Q: How can a nanobody grip a site made largely of strands and loops, where modest hydrophobic side chains mingle with hydroxyls, charges and backbone groups? The target is a nucleotide-binding protein from Rhizobiaceae.

Target sequence: MDSIVKAAEPPRSAAPADGIRLEASRDKESGKGVFPRIRASSPVADRYEPIMLSPEATIYSFTVIHPNPKSGLKPFALVYADFAEDVRVFGRLALAEGERPRIGAPVRVTTAPDATDVNKDYLFVVAEENVQ

Starting nanobody: QVQLQESGGGLVQAGGSLRLSCAASRSISSFSALNWYRQPPGMQRELVATILNGRVTMYADSVKGRFTISRDRARNTVYLQMNSLKPEDTGVYYCNARRDSARRNRFYDYWGQGTQVTVSS

Predicted structure:
Amino acid sequence: MDSIVKAAEPPRSAAPADGIRLEASRDKESGKGVFPRIRASSPVADRYEPIMLSPEATIYSFTVIHPNPKSGLKPFALVYADFAEDVRVFGRLALAEGERPRIGAPVRVTTAPDATDVNKDYLFVVAEENVQ
Amino acid sequence: QVQLQESGGGLVQAGGSLRLSCAASRSISSFSALNWYRQPPGMQRELVATILNGRVTMYADSVKGRFTISRDRARNTVYLQMNSLKPEDTGVYYCNARRDSARRNRFYDYWGQGTQVTVSS
Repeated sequence: MDSIVKAAEPPRSAAPADGIRLEASRDKESGKGVFPRIRASSPVADRYEPIMLSPEATIYSFTVIHPNPKSGLKPFALVYADFAEDVRVFGRLALAEGERPRIGAPVRVTTAPDATDVNKDYLFVVAEENVQ
Repeated sequence: QVQLQESGGGLVQAGGSLRLSCAASRSISSFSALNWYRQPPGMQRELVATILNGRVTMYADSVKGRFTISRDRARNTVYLQMNSLKPEDTGVYYCNARRDSARRNRFYDYWGQGTQVTVSS
């Protein structure tokens, strides 16, 4: 994707939660959230309203996958992450060298550079200790 | 307005090393991803290495163990150390930076002009 930057538009103001957001739905009757967003073509679409999840969540549970050392792949975590909108999302947590996941740790939603659909191609990264 | 300028390309024999640099006109800490892509002759551009959110490095399978991406925040520069170069590593290498925007829920990509790397057999 070879695109020119939109005319140097400064950030208008600091948003409380910068970053890419996952798209979910809320059941109008129960108030419970579901991810991914219920498609408009679904026979139950009228029961739901679309919501945008916070860009950060907290780790509810995780497991760490250690690929075969010969593969050259680094360990990664699979997590369930809880969003403030009362939605739990499963996804991969990309780990920095030596980083270990922790239940209750904050994570941010991001995507790999070649991602085309945030709701399918999202990744989590640890959000604490501001990345500099 | 972000400007990225690559340097460090050139001709090298197979088995040799090169270090590419990418100088940015804005703080590299503001990007969600810092990337190197390459375009081999007659082929599509491909992702080679990334630093995701300043923390996580990822590499294409074809370069793992040979290439290392890094950054120097004080110099606003991203590097690609390329060791054990092979003829198939020949191509134009592009620096790319991505910024996520919550306001529009989209990505913005910034590209350098590219630097040629040629690996002779």

A: Such a surface calls for nonpolar contact along with partners for any buried polar groups. Every structure and binding outcome here is computed, and none is measured. Substitutions are in the binder, and numbering is sequential rather than by an antibody scheme.

Q: What does alanine in place of Val56, in CDR2, do to binding?

A: Predicted binding becomes far weaker, so the starting design remains the reference, the best so far. Val56 rests against the target's Ala94, Leu95 and Ala96. With alanine no reliable pose emerges, suggesting that this patch needs more than a methyl group.

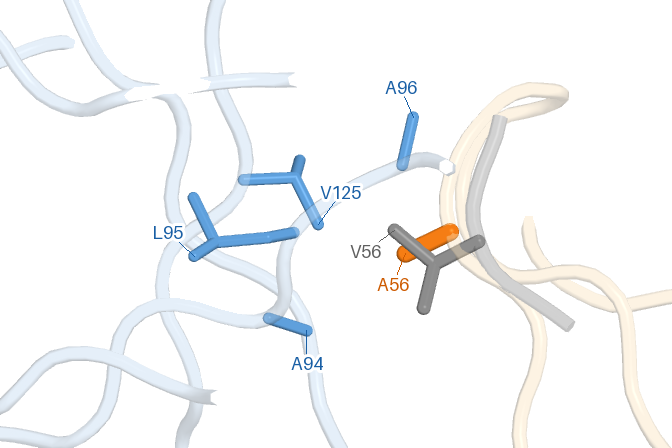
Alanine (orange) in place of Val56 (gray), with target Ala94, Leu95, Ala96 and Val125 (blue). Dashes in these pictures mark polar contacts in a single prediction; only those that persist from model to model count as bonds in the text.

Q: Tryptophan in place of both Arg98 and Asn105, in CDR3, would impair recognition. True?

A: True, severely, in the prediction, and neither is kept. Arg98 hydrogen-bonds to the target backbone at Ala112 and Pro113, and Asn105 at Arg21. The variant cannot be placed confidently; lost bonds or excess bulk at either position could be responsible.

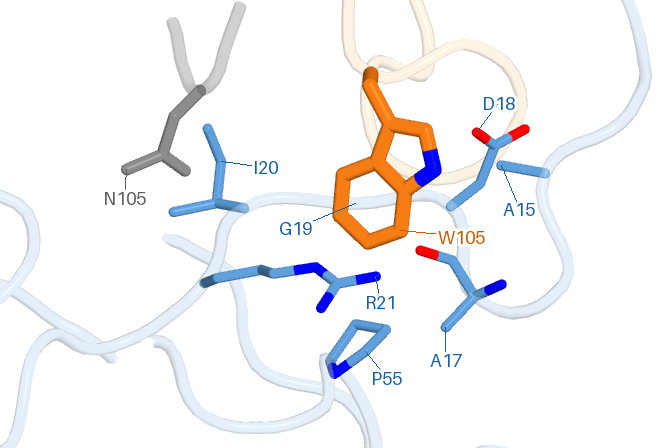
Tryptophan in place of Asn105, overlaid on the earlier pose near target Ile20 and Arg21.

Q: Any binding penalty from asparagine in place of Ala102, in CDR3?

A: None is predicted, and no bonus, so alanine stays. It touches target Asp18 and Gly19, whereas asparagine meets target Arg21 and bonds to Ala17's backbone, apparently an even trade.

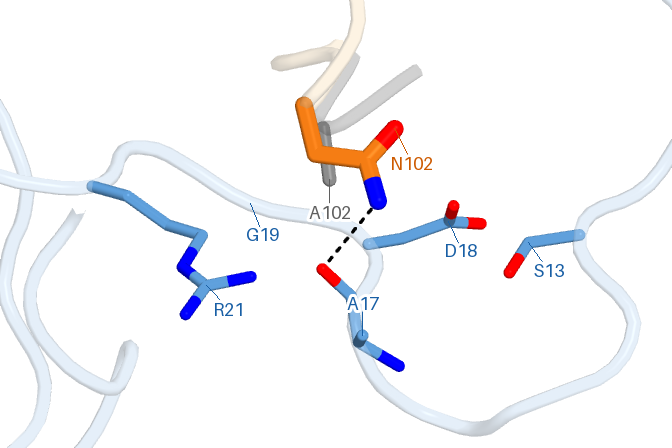
Asparagine in place of Ala102, with target Ala17, Asp18, Gly19 and Arg21.

Q: What follows from serine in place of Thr50, in CDR2?

A: Computed binding is about unchanged, and the reference stands. Lacking threonine's methyl, serine only grazes target Pro113. The binder's Leu52 shifts its contact from target Thr110 to that proline, perhaps compensating.

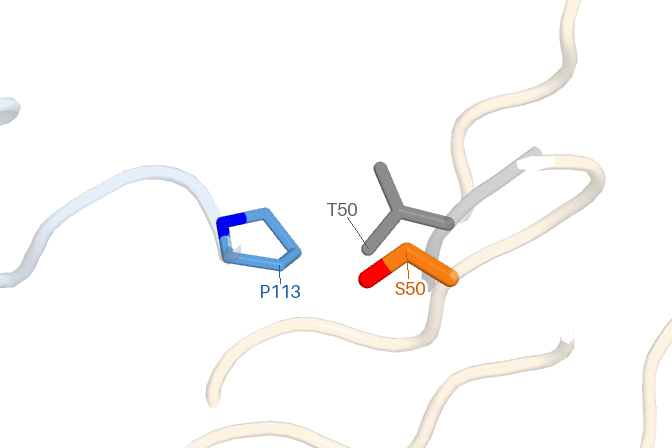
Serine in place of Thr50, with target Pro113.

Q: Isoleucine in place of both Val56 and CDR3's Phe107 would impair recognition. True?

A: Not true; predicted recognition improves, making this the reference. Ile56 keeps valine's contacts and reaches target Val125. Ile107 keeps the ring's contacts with target Thr111 and Val118, adding Ala115. The binder's Asp100 also gains hydrogen bonds to target Thr110 and Thr111. Branched hydrocarbons seem to suit both patches, but this step cannot divide the credit.

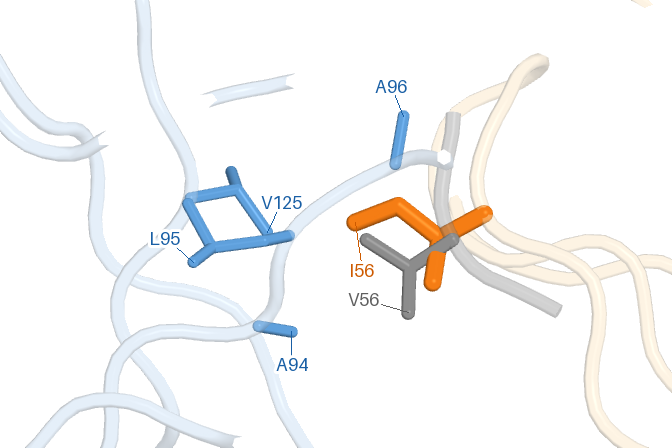
Isoleucine in place of Val56, with target Ala94, Leu95, Ala96 and Val125.

Q: Any penalty from glutamate in place of Asn35, in CDR1?

A: Yes, a predicted penalty, so asparagine stays. Both merely brush target Pro113, but the binder's Arg98 trades its bond to that proline's backbone for bonds to target Thr111. The new charge may be redirecting the arginine.

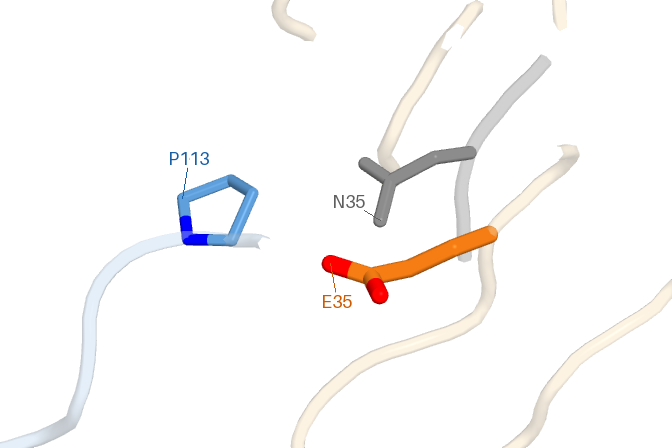
Glutamate in place of Asn35, with target Pro113.

Q: How does glutamine in place of Thr57, in CDR2, affect binding?

A: Modelled binding hardly changes, and threonine is retained. Neither the reference's threonine nor the glutamine holds a consistent target contact, which may explain the tolerance, although the pose shifts.

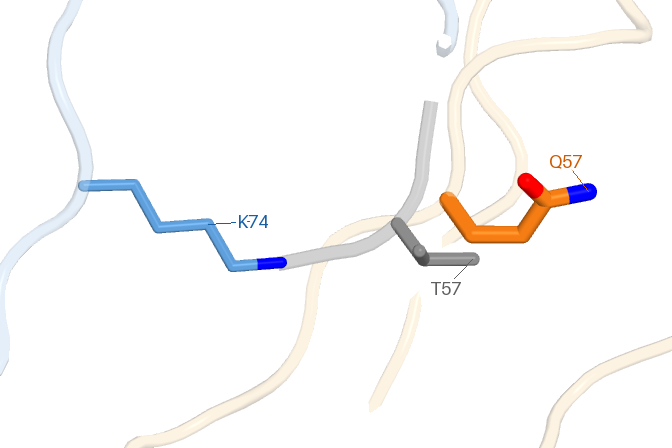
Glutamine in place of Thr57, with target Lys74.

Q: Glutamate in place of Arg104, in CDR3, would impair recognition. True?

A: Not true; recognition is predicted to improve, and this becomes the reference. Neither residue steadily touches the target, so direct contacts do not explain it. Elsewhere, binder Asn53, Arg98 and Ala102 gain hydrogen bonds while Asp100 loses one. Reversing the charge may act indirectly.

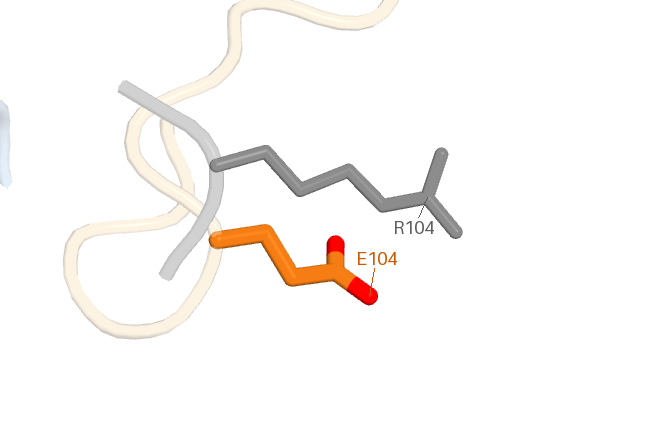
Glutamate in place of Arg104, with no target residue near enough to draw.

Q: Any penalty from threonine in place of Ser101 plus aspartate in place of Asn105?

A: Yes, a large predicted one, and both are dropped. In CDR3, Ser101 skims target Asp18, Gly19 and Ile20, while Asn105 skims Arg21 and Met52. The variant has no dependable pose. Added branching or charge might unsettle the loop, but such light contacts leave the cause unclear.

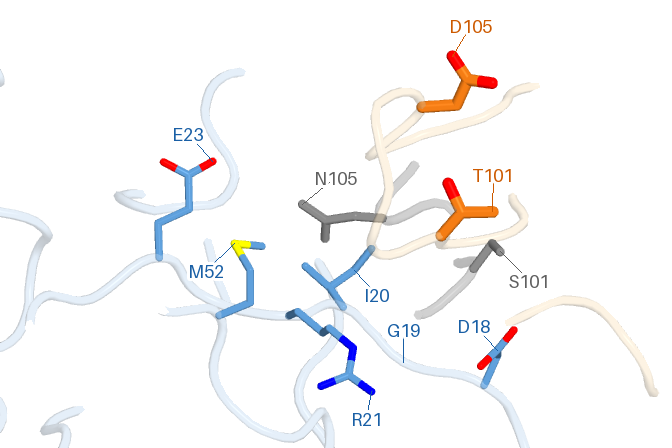
Threonine in place of Ser101 and aspartate in place of Asn105, overlaid on the earlier pose near target Asp18, Arg21 and Met52.

Q: What consequence does glutamate in place of Asp100, also in CDR3, have?

A: Predicted binding becomes stronger, giving a new reference. Aspartate touches target Gly19 and Ile20 and hydrogen-bonds to Thr110. Glutamate gives up Ile20 but bonds to Thr110 and to both the side chain and backbone of Thr111. Its extra methylene plausibly supplies the reach, outweighing some contacts lost elsewhere.

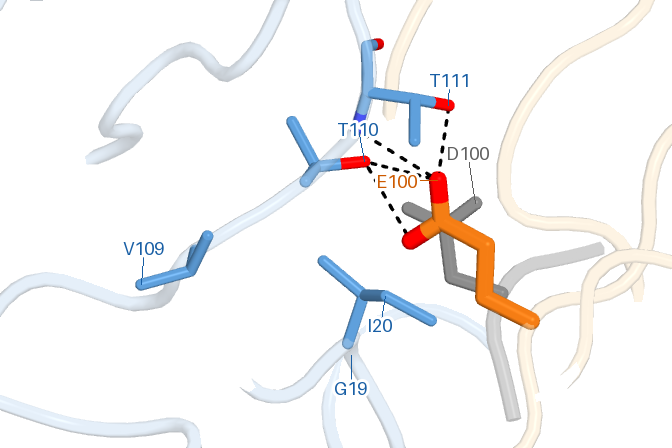
Glutamate in place of Asp100, with target Gly19, Ile20, Thr110 and Thr111.

Q: Arginine in place of CDR1's Phe31, with glycine in place of Ser101, would impair recognition. True?

A: True, as modelled, so the reference holds. Phe31 has no stable target partner, whereas arginine lies against the like-charged target Arg108. Glycine loses serine's faint contact with target Asp18. Repulsion or a looser loop could be the cost, despite a new salt bridge from binder Glu100 to Arg108.

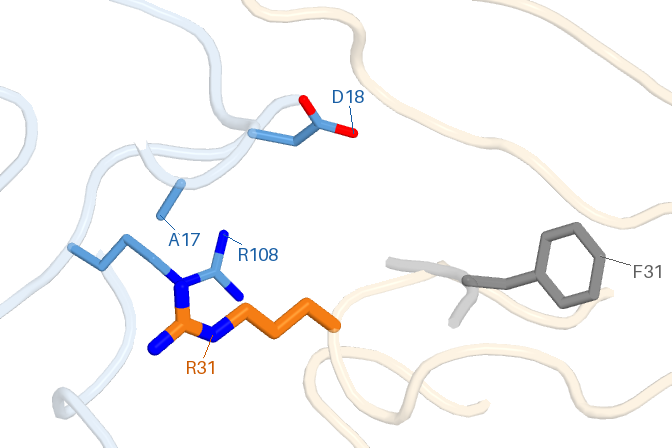
Arginine in place of Phe31 near target Arg108, with the old binder overlaid on the new pose.

Q: Any penalty from leucine in place of Arg55, in CDR2?

A: Neither penalty nor bonus is expected, and arginine stays. It forms a salt bridge with target Glu99 and bonds to Val126's backbone. Leucine, in a different pose, lies along target Ala94, Leu95 and Ala96, so nonpolar contact may offset the polar losses.

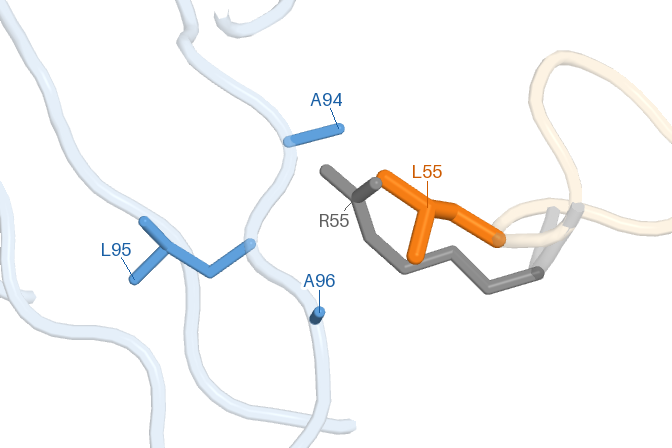
Leucine in place of Arg55 near target Ala94, Leu95 and Ala96, with the old binder overlaid on the new pose.

Q: What does aspartate in place of Ile107 do?

A: Computed binding becomes far weaker, so isoleucine remains. It nestles against target Ile20, Thr111 and Val118, while aspartate finds no lasting contact. Binder Tyr37 and Met58 also let go of target Pro113. A short, charged side chain probably suits this largely nonpolar patch poorly.

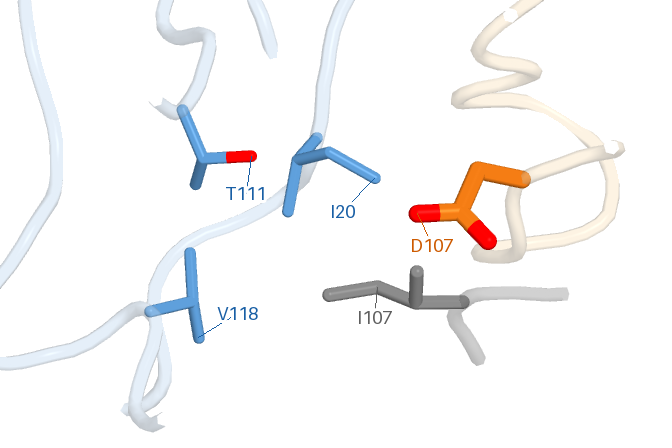
Aspartate in place of Ile107, with target Ile20, Thr111 and Val118.

Q: Arginine in place of Thr50, with glycine in place of Ser101, would impair recognition. True?

A: True, predicted recognition suffers, and neither carries forward. Arginine keeps threonine's contact with target Pro113 and bonds to Thr111's backbone, but binder Tyr37 and Met58 lose the proline, suggesting crowding. Glycine only grazes target Gly19, yet it appears in both this setback and the earlier one, so it may contribute.

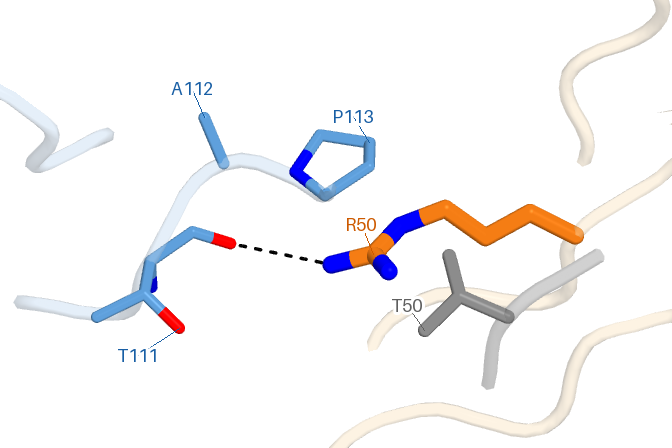
Arginine in place of Thr50, with target Thr111, Ala112 and Pro113.

Q: Any penalty from valine back in place of Ile56?

A: Essentially none is predicted, nor a bonus, so the reference keeps isoleucine. Valine loses target Val125 but still covers Ala94, Leu95 and Ala96. This hints that Ile107 drove the earlier paired gain, though the background has since changed.

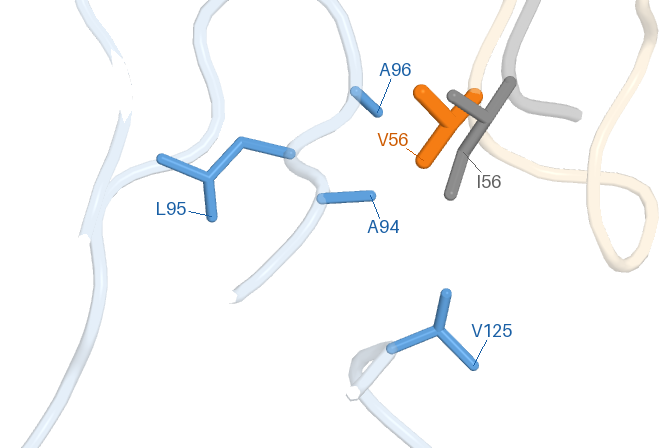
Valine in place of Ile56, with target Ala94, Leu95, Ala96 and Val125.

Q: Which design is best overall?

A: The one carrying Ile56, Glu100, Glu104 and Ile107. It is predicted to bind far better than the start, with moderate confidence in its interface.

Final sequence: QVQLQESGGGLVQAGGSLRLSCAASRSISSFSALNWYRQPPGMQRELVATILNGRITMYADSVKGRFTISRDRARNTVYLQMNSLKPEDTGVYYCNARRESARENRIYDYWGQGTQVTVSS

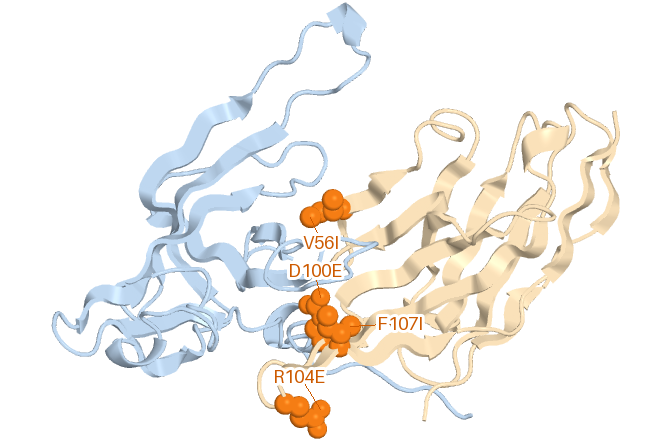
The final complex, with the target pale blue, the binder pale orange and the substituted side chains as orange spheres.

Q: What does this target want from a binder?

A: The predictions favor branched hydrophobic side chains at two binder positions: valine or isoleucine at 56, against target Ala94 to Ala96, and isoleucine at 107, against target Ile20, Thr111 and Val118. They also favor glutamate at 100, bonding to target Thr110 and Thr111, and glutamate over arginine at 104, for less clear reasons. In the best model, binder Tyr37, Leu47, Thr50 and Met58 surround target Pro113, with binder Arg98 hydrogen-bonding nearby. Positions 55, 57 and 102 tolerate the alternatives tried.

They disfavor alanine at 56, aspartate at 107 and glutamate at 35. Tryptophans at 98 and 105, threonine at 101 with aspartate at 105, and arginine at 31 or 50 with glycine at 101 are also disfavored, though only as pairs.